# A nanobody interface on 30S ribosomal protein S23

The site considered here, on the bacterial protein annotated as 30S ribosomal protein S23, is built mostly from helices. Because a helix satisfies most of its own backbone hydrogen bonds, a binder must rely largely on side chains, covering greasy patches without stranding the polar groups among them. All structures and outcomes below are computed by a model, and none has been measured.

Target sequence: MELTKTIYAITEKFPKNETFGLSSQIQRAMVSVPSNIAEGALRQYKKEFLQFLHLARGSLGEVITQLEVAKELKYIDEETTISIGNKLEELMKMINGTIASLRKNHDLR

Starting nanobody: QVQLVESGGGLVQAGGSLRLSCAASGSISNAIVEGWYRQAPGKQRELVAAIYFQLLNYYADSVKGRFTLSRDNAKNTVYLQMNSLKPEDTAVYYCNVNDGLDYWGQGTQVTVSS

The predicted pose of the binder on its target:
């Protein structure tokens, strides 16, 4: 399942008073993750890719935090929170690993 | 090393569909980027769609809602389903995989006639 679609499906079930609140904030943060990776991948130099990977990581941290808020507010159940949380942590580890690998290449332009 | 083979290009009328395939000779289960670029004659190569970390899909605005990426892990293959094709989609489409090293296919021609 595509991760962004999963986040939209979860957040669209939040109470209607969150449509322009927590739902919208999580959705914007989630869309920013692949958008920043795509922007970095279009760049010529690896150090620019690093900058966009850091931005993507920040947006992913925002999604993780906001989903925890949604869980505390009982908008999503614990099983759903664990399932999506595991996928988000997997992505975080992959982004961190890529950042670390690119930083070891001191020959970046 | 990974070798990439694209297939599925061809000639199609506007409004039609094609499915591009990119088969990899090695494992792409650890890929950072798997995607499709296209290049029309005299134009710069542009990103069309990508899967990042096998979890996140990205689509260029010009193809959103018309193109869909998918993977078949058993076949080590990435697909680009292209629907509602327009003459502006005419280009050579290149498969790209990055797993720390950057790999490109040879390209497959897509021609959309009006």
């Amino acid at each position: 399942m595509e991760l962004t679609k999963t986040i939209y499906a979860i957040t669209e079930k939040f109470p209607k008073n969150e449509t322009f609140g927590l739902s919208s904030q999580i959705q914007r943060a989630m869309v920013s993750v692949p958008s920043n990776i795509a922007e970095g991948a279009l760049r010529q130099y690896k150090k620019e890719f690093l900058q966009f990977l850091h931005l993507a990581r920040g947006s992913l941290g925002e999604v993780i935090t906001q989903l925890e808020v949604a869980k505390e507010l009982k908008y999503i159940d614990e099983e759903t929170t664990i399932s999506i949380g595991n996928k988000l942590e997997e992505l975080m580890k992959m982004i961190n690993g890529t950042i670390a690998s690119l930083r070891k290449n001191h020959d970046l332009r | 090393q990974v070798q990439l083979v694209e297939s599925g290009g061809g000639l199609v009328q506007a409004g039609g569909s094609l499915r591009l395939s990119c088969a990899a000779s090695g494992s792409i289960s650890n890929a950072i980027v798997e995607g499709w670029y296209r290049q029309a004659p005299g134009k710069q190569r542009e990103l069309v769609a990508a899967i990042y970390f096998q979890l996140l899909n990205y689509y260029a605005d010009s193809v959103k809602g018309r193109f869909t990426l998918s993977r078949d892990n058993a076949k080590n293959t990435v697909y680009l389903q292209m629907n509602s094709l327009k003459p502006e989609d005419t280009a050579v489409y290149y498969c790209n995989v990055n797993d720390g090293l950057d790999y490109w296919g040879q390209g497959t021609q897509v021609t959309v006639s009006s």

Residues are numbered sequentially along each chain, not by an antibody scheme. Each round makes replacements in the parent sequence, the best nanobody so far, and is compared with it. The starting nanobody has no reliably modelled placement on the target, so no contacts can be assigned to its residues.

## The CDR2 loop

The first round changes Leu55 to Ile, Asn57 to Asp and Tyr58 to Phe. Predicted binding is essentially unchanged, and the parent stays. The variant does acquire a defined pose: Ile55 lies against target Glu90 and Leu91, Asp57 rests on target Met1 and forms a main-chain hydrogen bond with it, and Phe58 grazes the same methionine. These contacts bring no clear advantage.

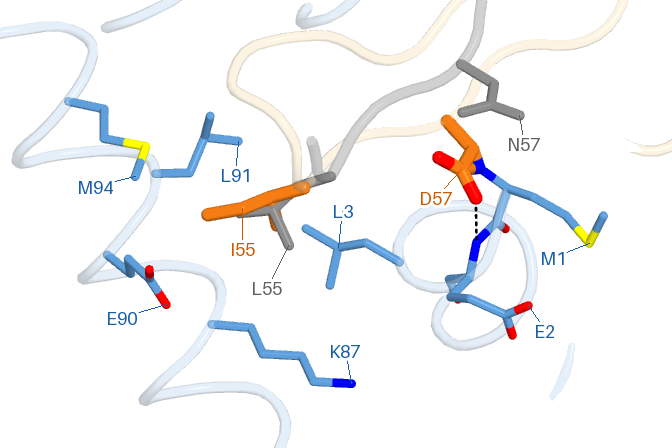
Leu55 to Ile and Asn57 to Asp near target Met1, Glu90 and Leu91, with old side chains in gray, new ones in orange and target residues in blue. Dashes in these pictures mark polar contacts in a single prediction; the text follows the consensus of the predictions, so the two can differ.

The next round combines Leu56 to Phe, Asn57 to Arg and Tyr58 to Phe. This variant is inferior by the score and has no dependable pose, so none of the three can be singled out as the cause.

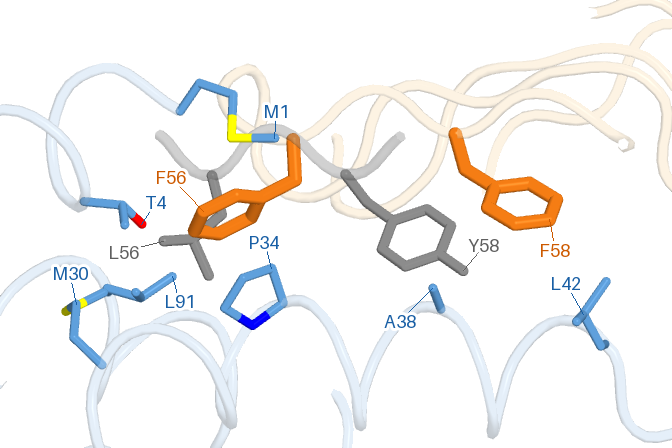
Leu56 to Phe and Tyr58 to Phe, with target Met1, Pro34, Ala38 and Leu91.

Changing only Leu56 to Ile preserves the side chain's size but moves its branch nearer the backbone. Predicted binding is reduced. The placement remains uncertain, leaving no contacts to explain the loss.

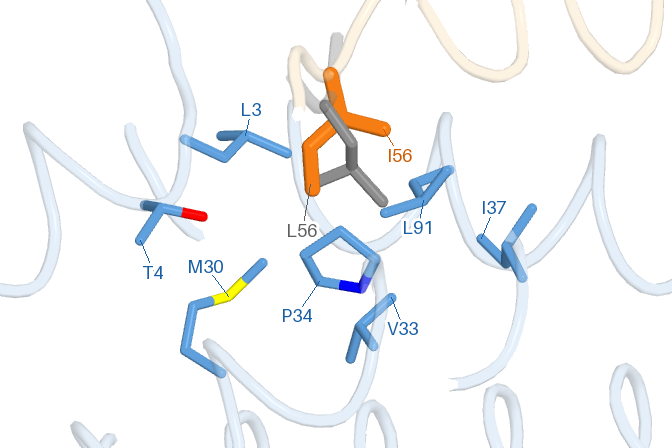
Leu56 to Ile, with target Leu3, Val33, Pro34 and Leu91.

Tyr52 to His substitutes a smaller aromatic ring that is still polar. It is predicted to diminish binding, and the model again cannot settle where the nanobody sits.

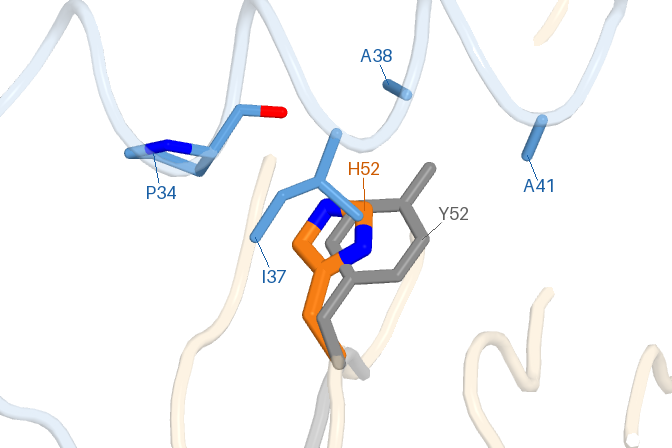
Tyr52 to His, with target Pro34, Ile37, Ala38 and Ala41.

Leu56 to Ser trades a hydrocarbon side chain for a short hydroxyl-bearing one. By the score, the result is inferior to the parent. Lost nonpolar surface may matter, though there is no trustworthy pose in which to check.

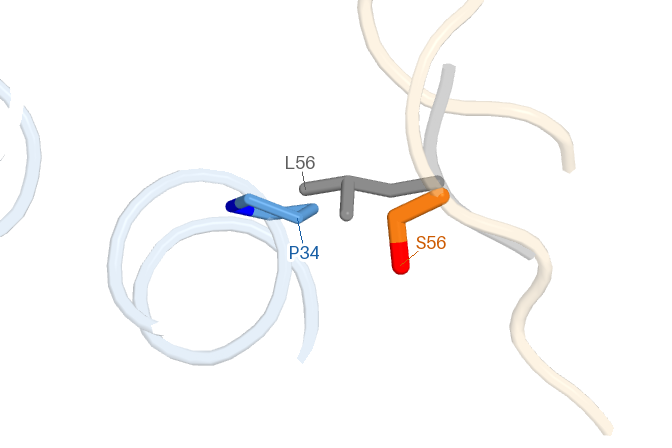
Leu56 to Ser near target Pro34, with the old binder superimposed on the new pose.

Leu56 to Phe, now on its own, places a larger, rigid ring at this position. Predicted binding is reduced and the pose stays unresolved. Since Ile, Ser and Phe all fall short, leucine's particular shape may count as well as its hydrophobicity.

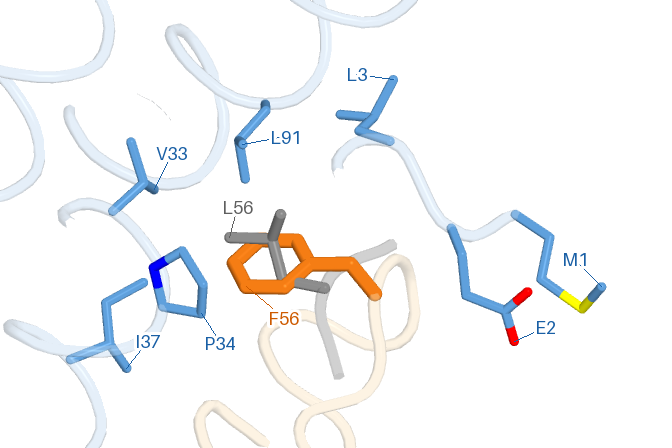
Leu56 to Phe, with target Leu3, Val33, Pro34 and Leu91.

Next door, Phe53 to Ile exchanges a ring for a smaller branched chain. The variant is inferior by the score, with no firm placement to show why. The starting nanobody is still the parent.

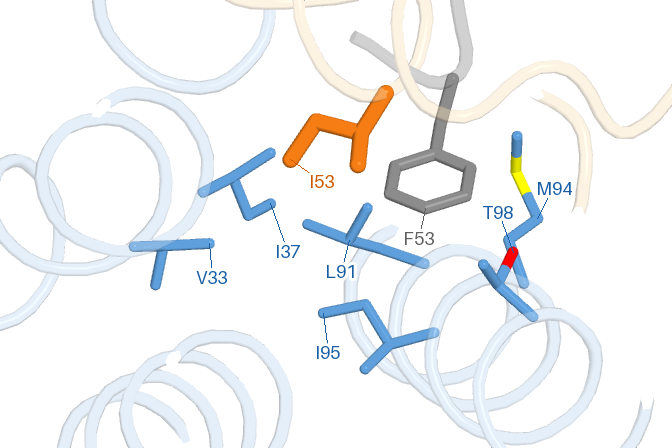
Phe53 to Ile, with target Ile37, Leu91, Met94 and Ile95.

Tyr52 to Leu removes both a ring and a hydroxyl group. Predicted binding is greatly improved, and this variant becomes the parent sequence. The nanobody now has a well-defined pose, with Leu52 nestled against target Pro34 and Ile37. Both present hydrocarbon surfaces, so a compact aliphatic side chain plausibly fits where the polar rings of tyrosine and histidine do not.

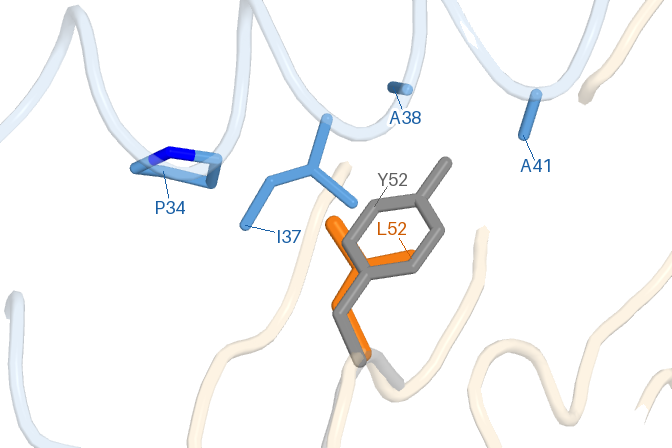
Tyr52 to Leu, with target Pro34, Ile37, Ala38 and Ala41.

## CDR3 and position 57 of CDR2

Asn98 to Lys alters a CDR3 residue that makes no consistent contact with the target. The replacement is predicted to boost binding and is carried forward. Lys98 only brushes target Ala41, and no salt bridge appears. Its longer hydrocarbon stem may help, but so light a touch does not account for the gain.

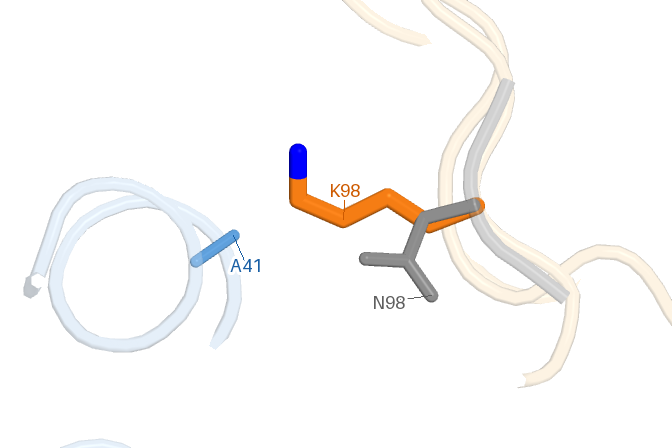
Asn98 to Lys beside target Ala41.

Asn57 to Ile replaces a CDR2 residue that lies against target Glu2 and hydrogen-bonds to it through the backbone. The score hardly moves, and Asn57 is retained. Isoleucine preserves both interactions, suggesting that the asparagine amide is dispensable here.

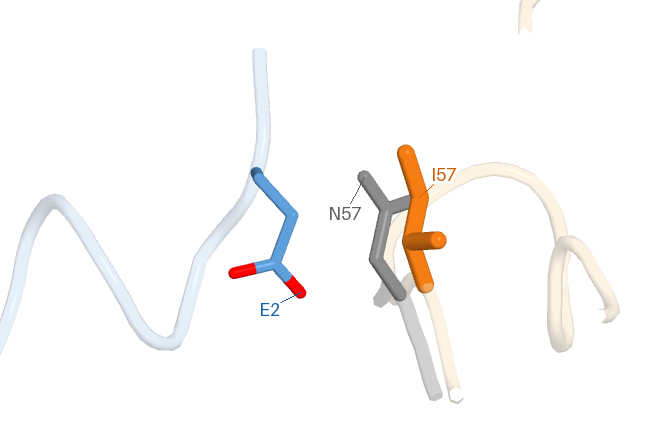
Asn57 to Ile beside target Glu2.

In CDR3, Gly100 to Leu adds a side chain where the parent has no lasting target contact. Predicted binding is about the same, so the replacement is not kept. Leu100 does reach target Ser101 and Leu102. Perhaps the added contact is too peripheral to matter alone, or is offset by the loss of glycine's backbone freedom.

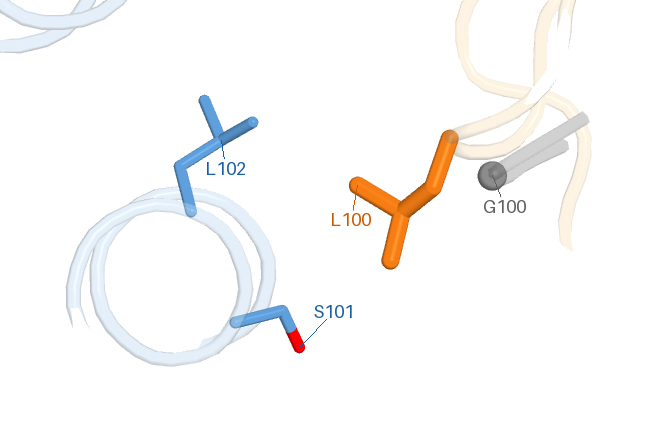
Gly100 to Leu, with target Ser101 and Leu102.

Leu101 to Val shortens the neighboring nanobody residue, which also lacks a steady partner on the target. The variant is neither superior nor inferior by the score, and the parent stands. Valine likewise stays clear of the target, consistent with the neutral result.

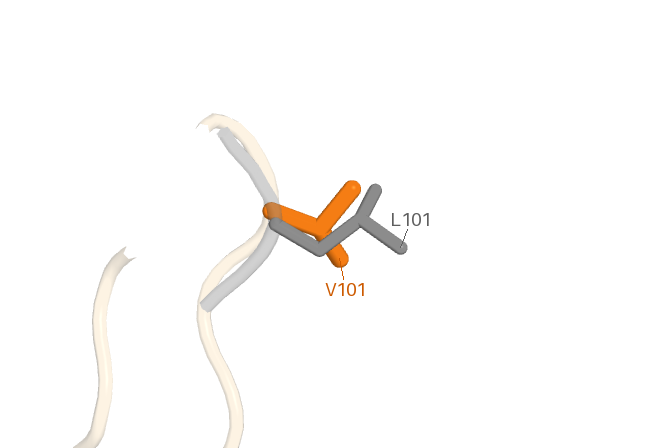
Leu101 to Val, with no target residue near enough to be drawn.

## Contacts across the three loops

Phe53 to Ser replaces a CDR2 ring that sits among target Ile37, Leu53, Leu91, Met94, Ile95 and Thr98. Predicted binding is sharply reduced, and Phe53 stays. Serine only skims target Ile37, Leu91 and Met94, and the nanobody shifts. Its Ile32 moves onto target Ile37, Met94 and Ile95, while its Tyr37 leaves target Leu42. Its Leu55 loses both contact with target Glu90 and a main-chain hydrogen bond to target Leu3.

The ring therefore appears to anchor the pose by filling a hydrophobic pocket between helices. The earlier loss with isoleucine, though seen in a different parent, fits a need for a large, flat side chain.

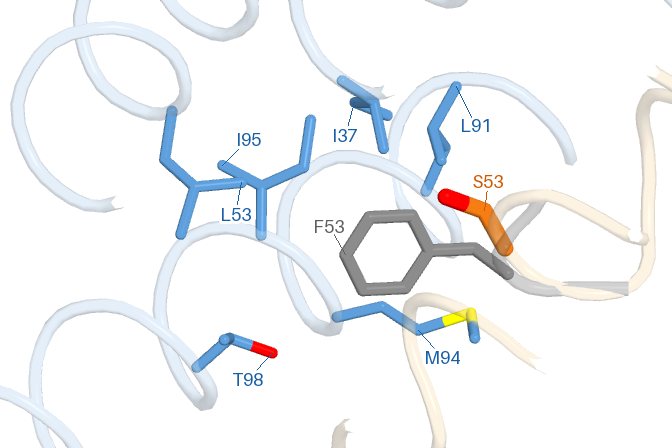
Phe53 to Ser, with target Ile37, Leu53, Leu91, Met94, Ile95 and Thr98.

The following round changes Ile32 to Phe in CDR1, Gln54 to Leu in CDR2 and Lys98 to Leu in CDR3. In the parent, Ile32 rests on target Phe49, Gln54 has no regular contact, and Lys98 grazes target Ala41. The combination is far inferior by the score and is discarded. No reliable pose survives. Crowding by the larger Phe32 is conceivable, as is the loss of Lys98, but the effects cannot be separated.

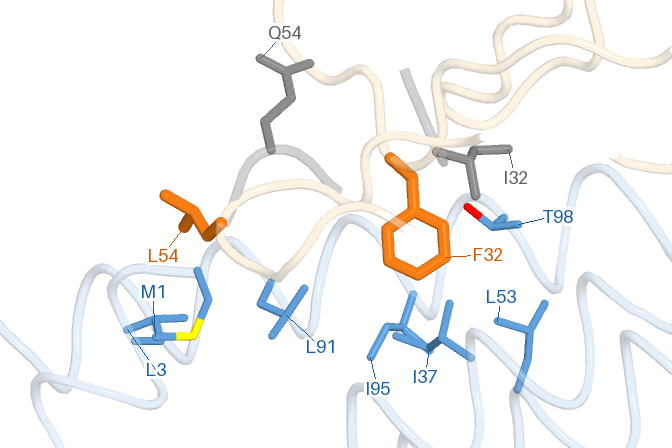
Ile32 to Phe and Gln54 to Leu, with target Leu3, Ile37, Leu53, Ile95 and Thr98.

Another round joins Ile28 to Thr in CDR1 with Gly100 to Leu and Leu101 to Val in CDR3. None of the old residues touches the target consistently. Predicted binding is improved, and all three replacements enter the parent sequence. Leu100 again meets target Ser101 and Leu102, while Thr28 and Val101 make no stable contact.

Each CDR3 replacement was neutral alone, and Thr28 is never tested separately. The gain could come from Thr28 or from the combination, and the contacts do not settle which.

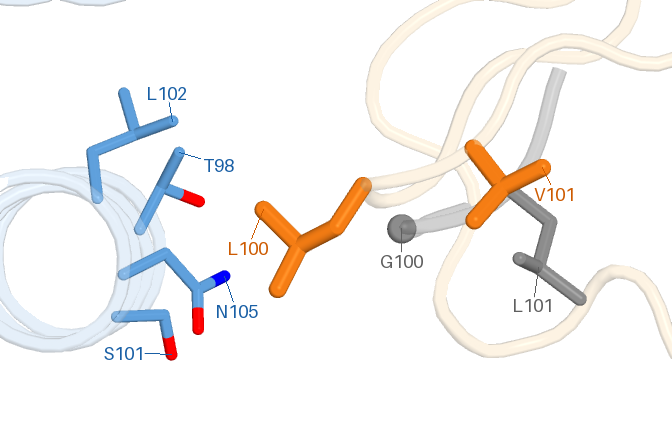
Gly100 to Leu and Leu101 to Val, with target Thr98, Ser101, Leu102 and Asn105.

Val33 to Leu lengthens a CDR1 side chain that lightly touches target Ala41. Predicted binding is effectively unchanged, and Val33 is kept. Leucine makes the same glancing contact, while the nanobody's Phe53 loses touch with target Leu53. The extra carbon seems to find nothing useful to fill.

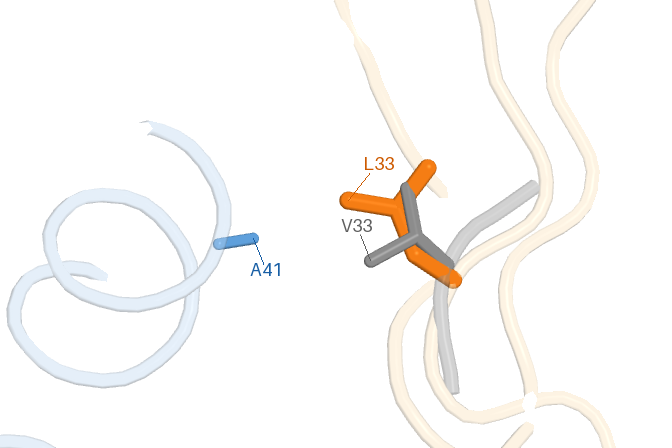
Val33 to Leu beside target Ala41.

## The assembled interface

The best design carries Ile28 to Thr, Tyr52 to Leu, Asn98 to Lys, Gly100 to Leu and Leu101 to Val. It is far superior to the starting nanobody by the score, and its interface is predicted with confidence.

Final nanobody: QVQLVESGGGLVQAGGSLRLSCAASGSTSNAIVEGWYRQAPGKQRELVAAILFQLLNYYADSVKGRFTLSRDNAKNTVYLQMNSLKPEDTAVYYCNVKDLVDYWGQGTQVTVSS

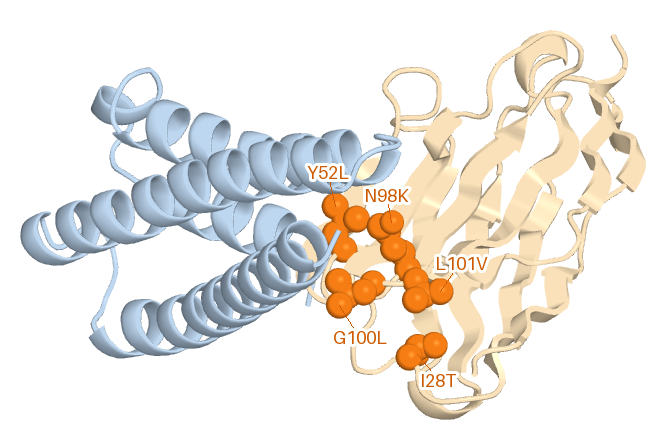
The whole final complex, with the target in pale blue, the nanobody in pale orange and side chains that differ from the start as orange spheres.

## What the target asks of a binder

The predictions favor a largely nonpolar interface centered on CDR2. Position 53 calls for a large hydrophobic ring in the pocket around target Ile37, Leu91, Met94 and Ile95, and position 52 for a compact aliphatic side chain against target Pro34 and Ile37. Leucine is preferred at position 56, where it covers target Leu3, Pro34 and Leu91, although its alternatives were tested only before the pose was established.

Alongside this core, Leu55 lies on target Leu3, Glu90, Leu91 and Met94, and the backbone at positions 55 and 57 hydrogen-bonds to target Leu3 and Glu2, respectively. Tyr58 meets target Ser35 and Ala38. Framework residues Tyr37 and Leu47, neither of them varied, cover target Leu42.

Elsewhere, lysine is favored over asparagine at position 98 and, in the final model, joins Ile32 against target Phe49. Leu100 extends the interface to target Ser101 and Leu102, but is favored only in company with Thr28 and Val101.

The predictions argue against polar rings at position 52, smaller side chains at position 53, and the joint introduction of Phe32, Leu54 and Leu98. Added hydrophobicity at position 33, 57 or 100 alone brings no predicted benefit, which suggests that nonpolar side chains pay off here only where their shape matches the target.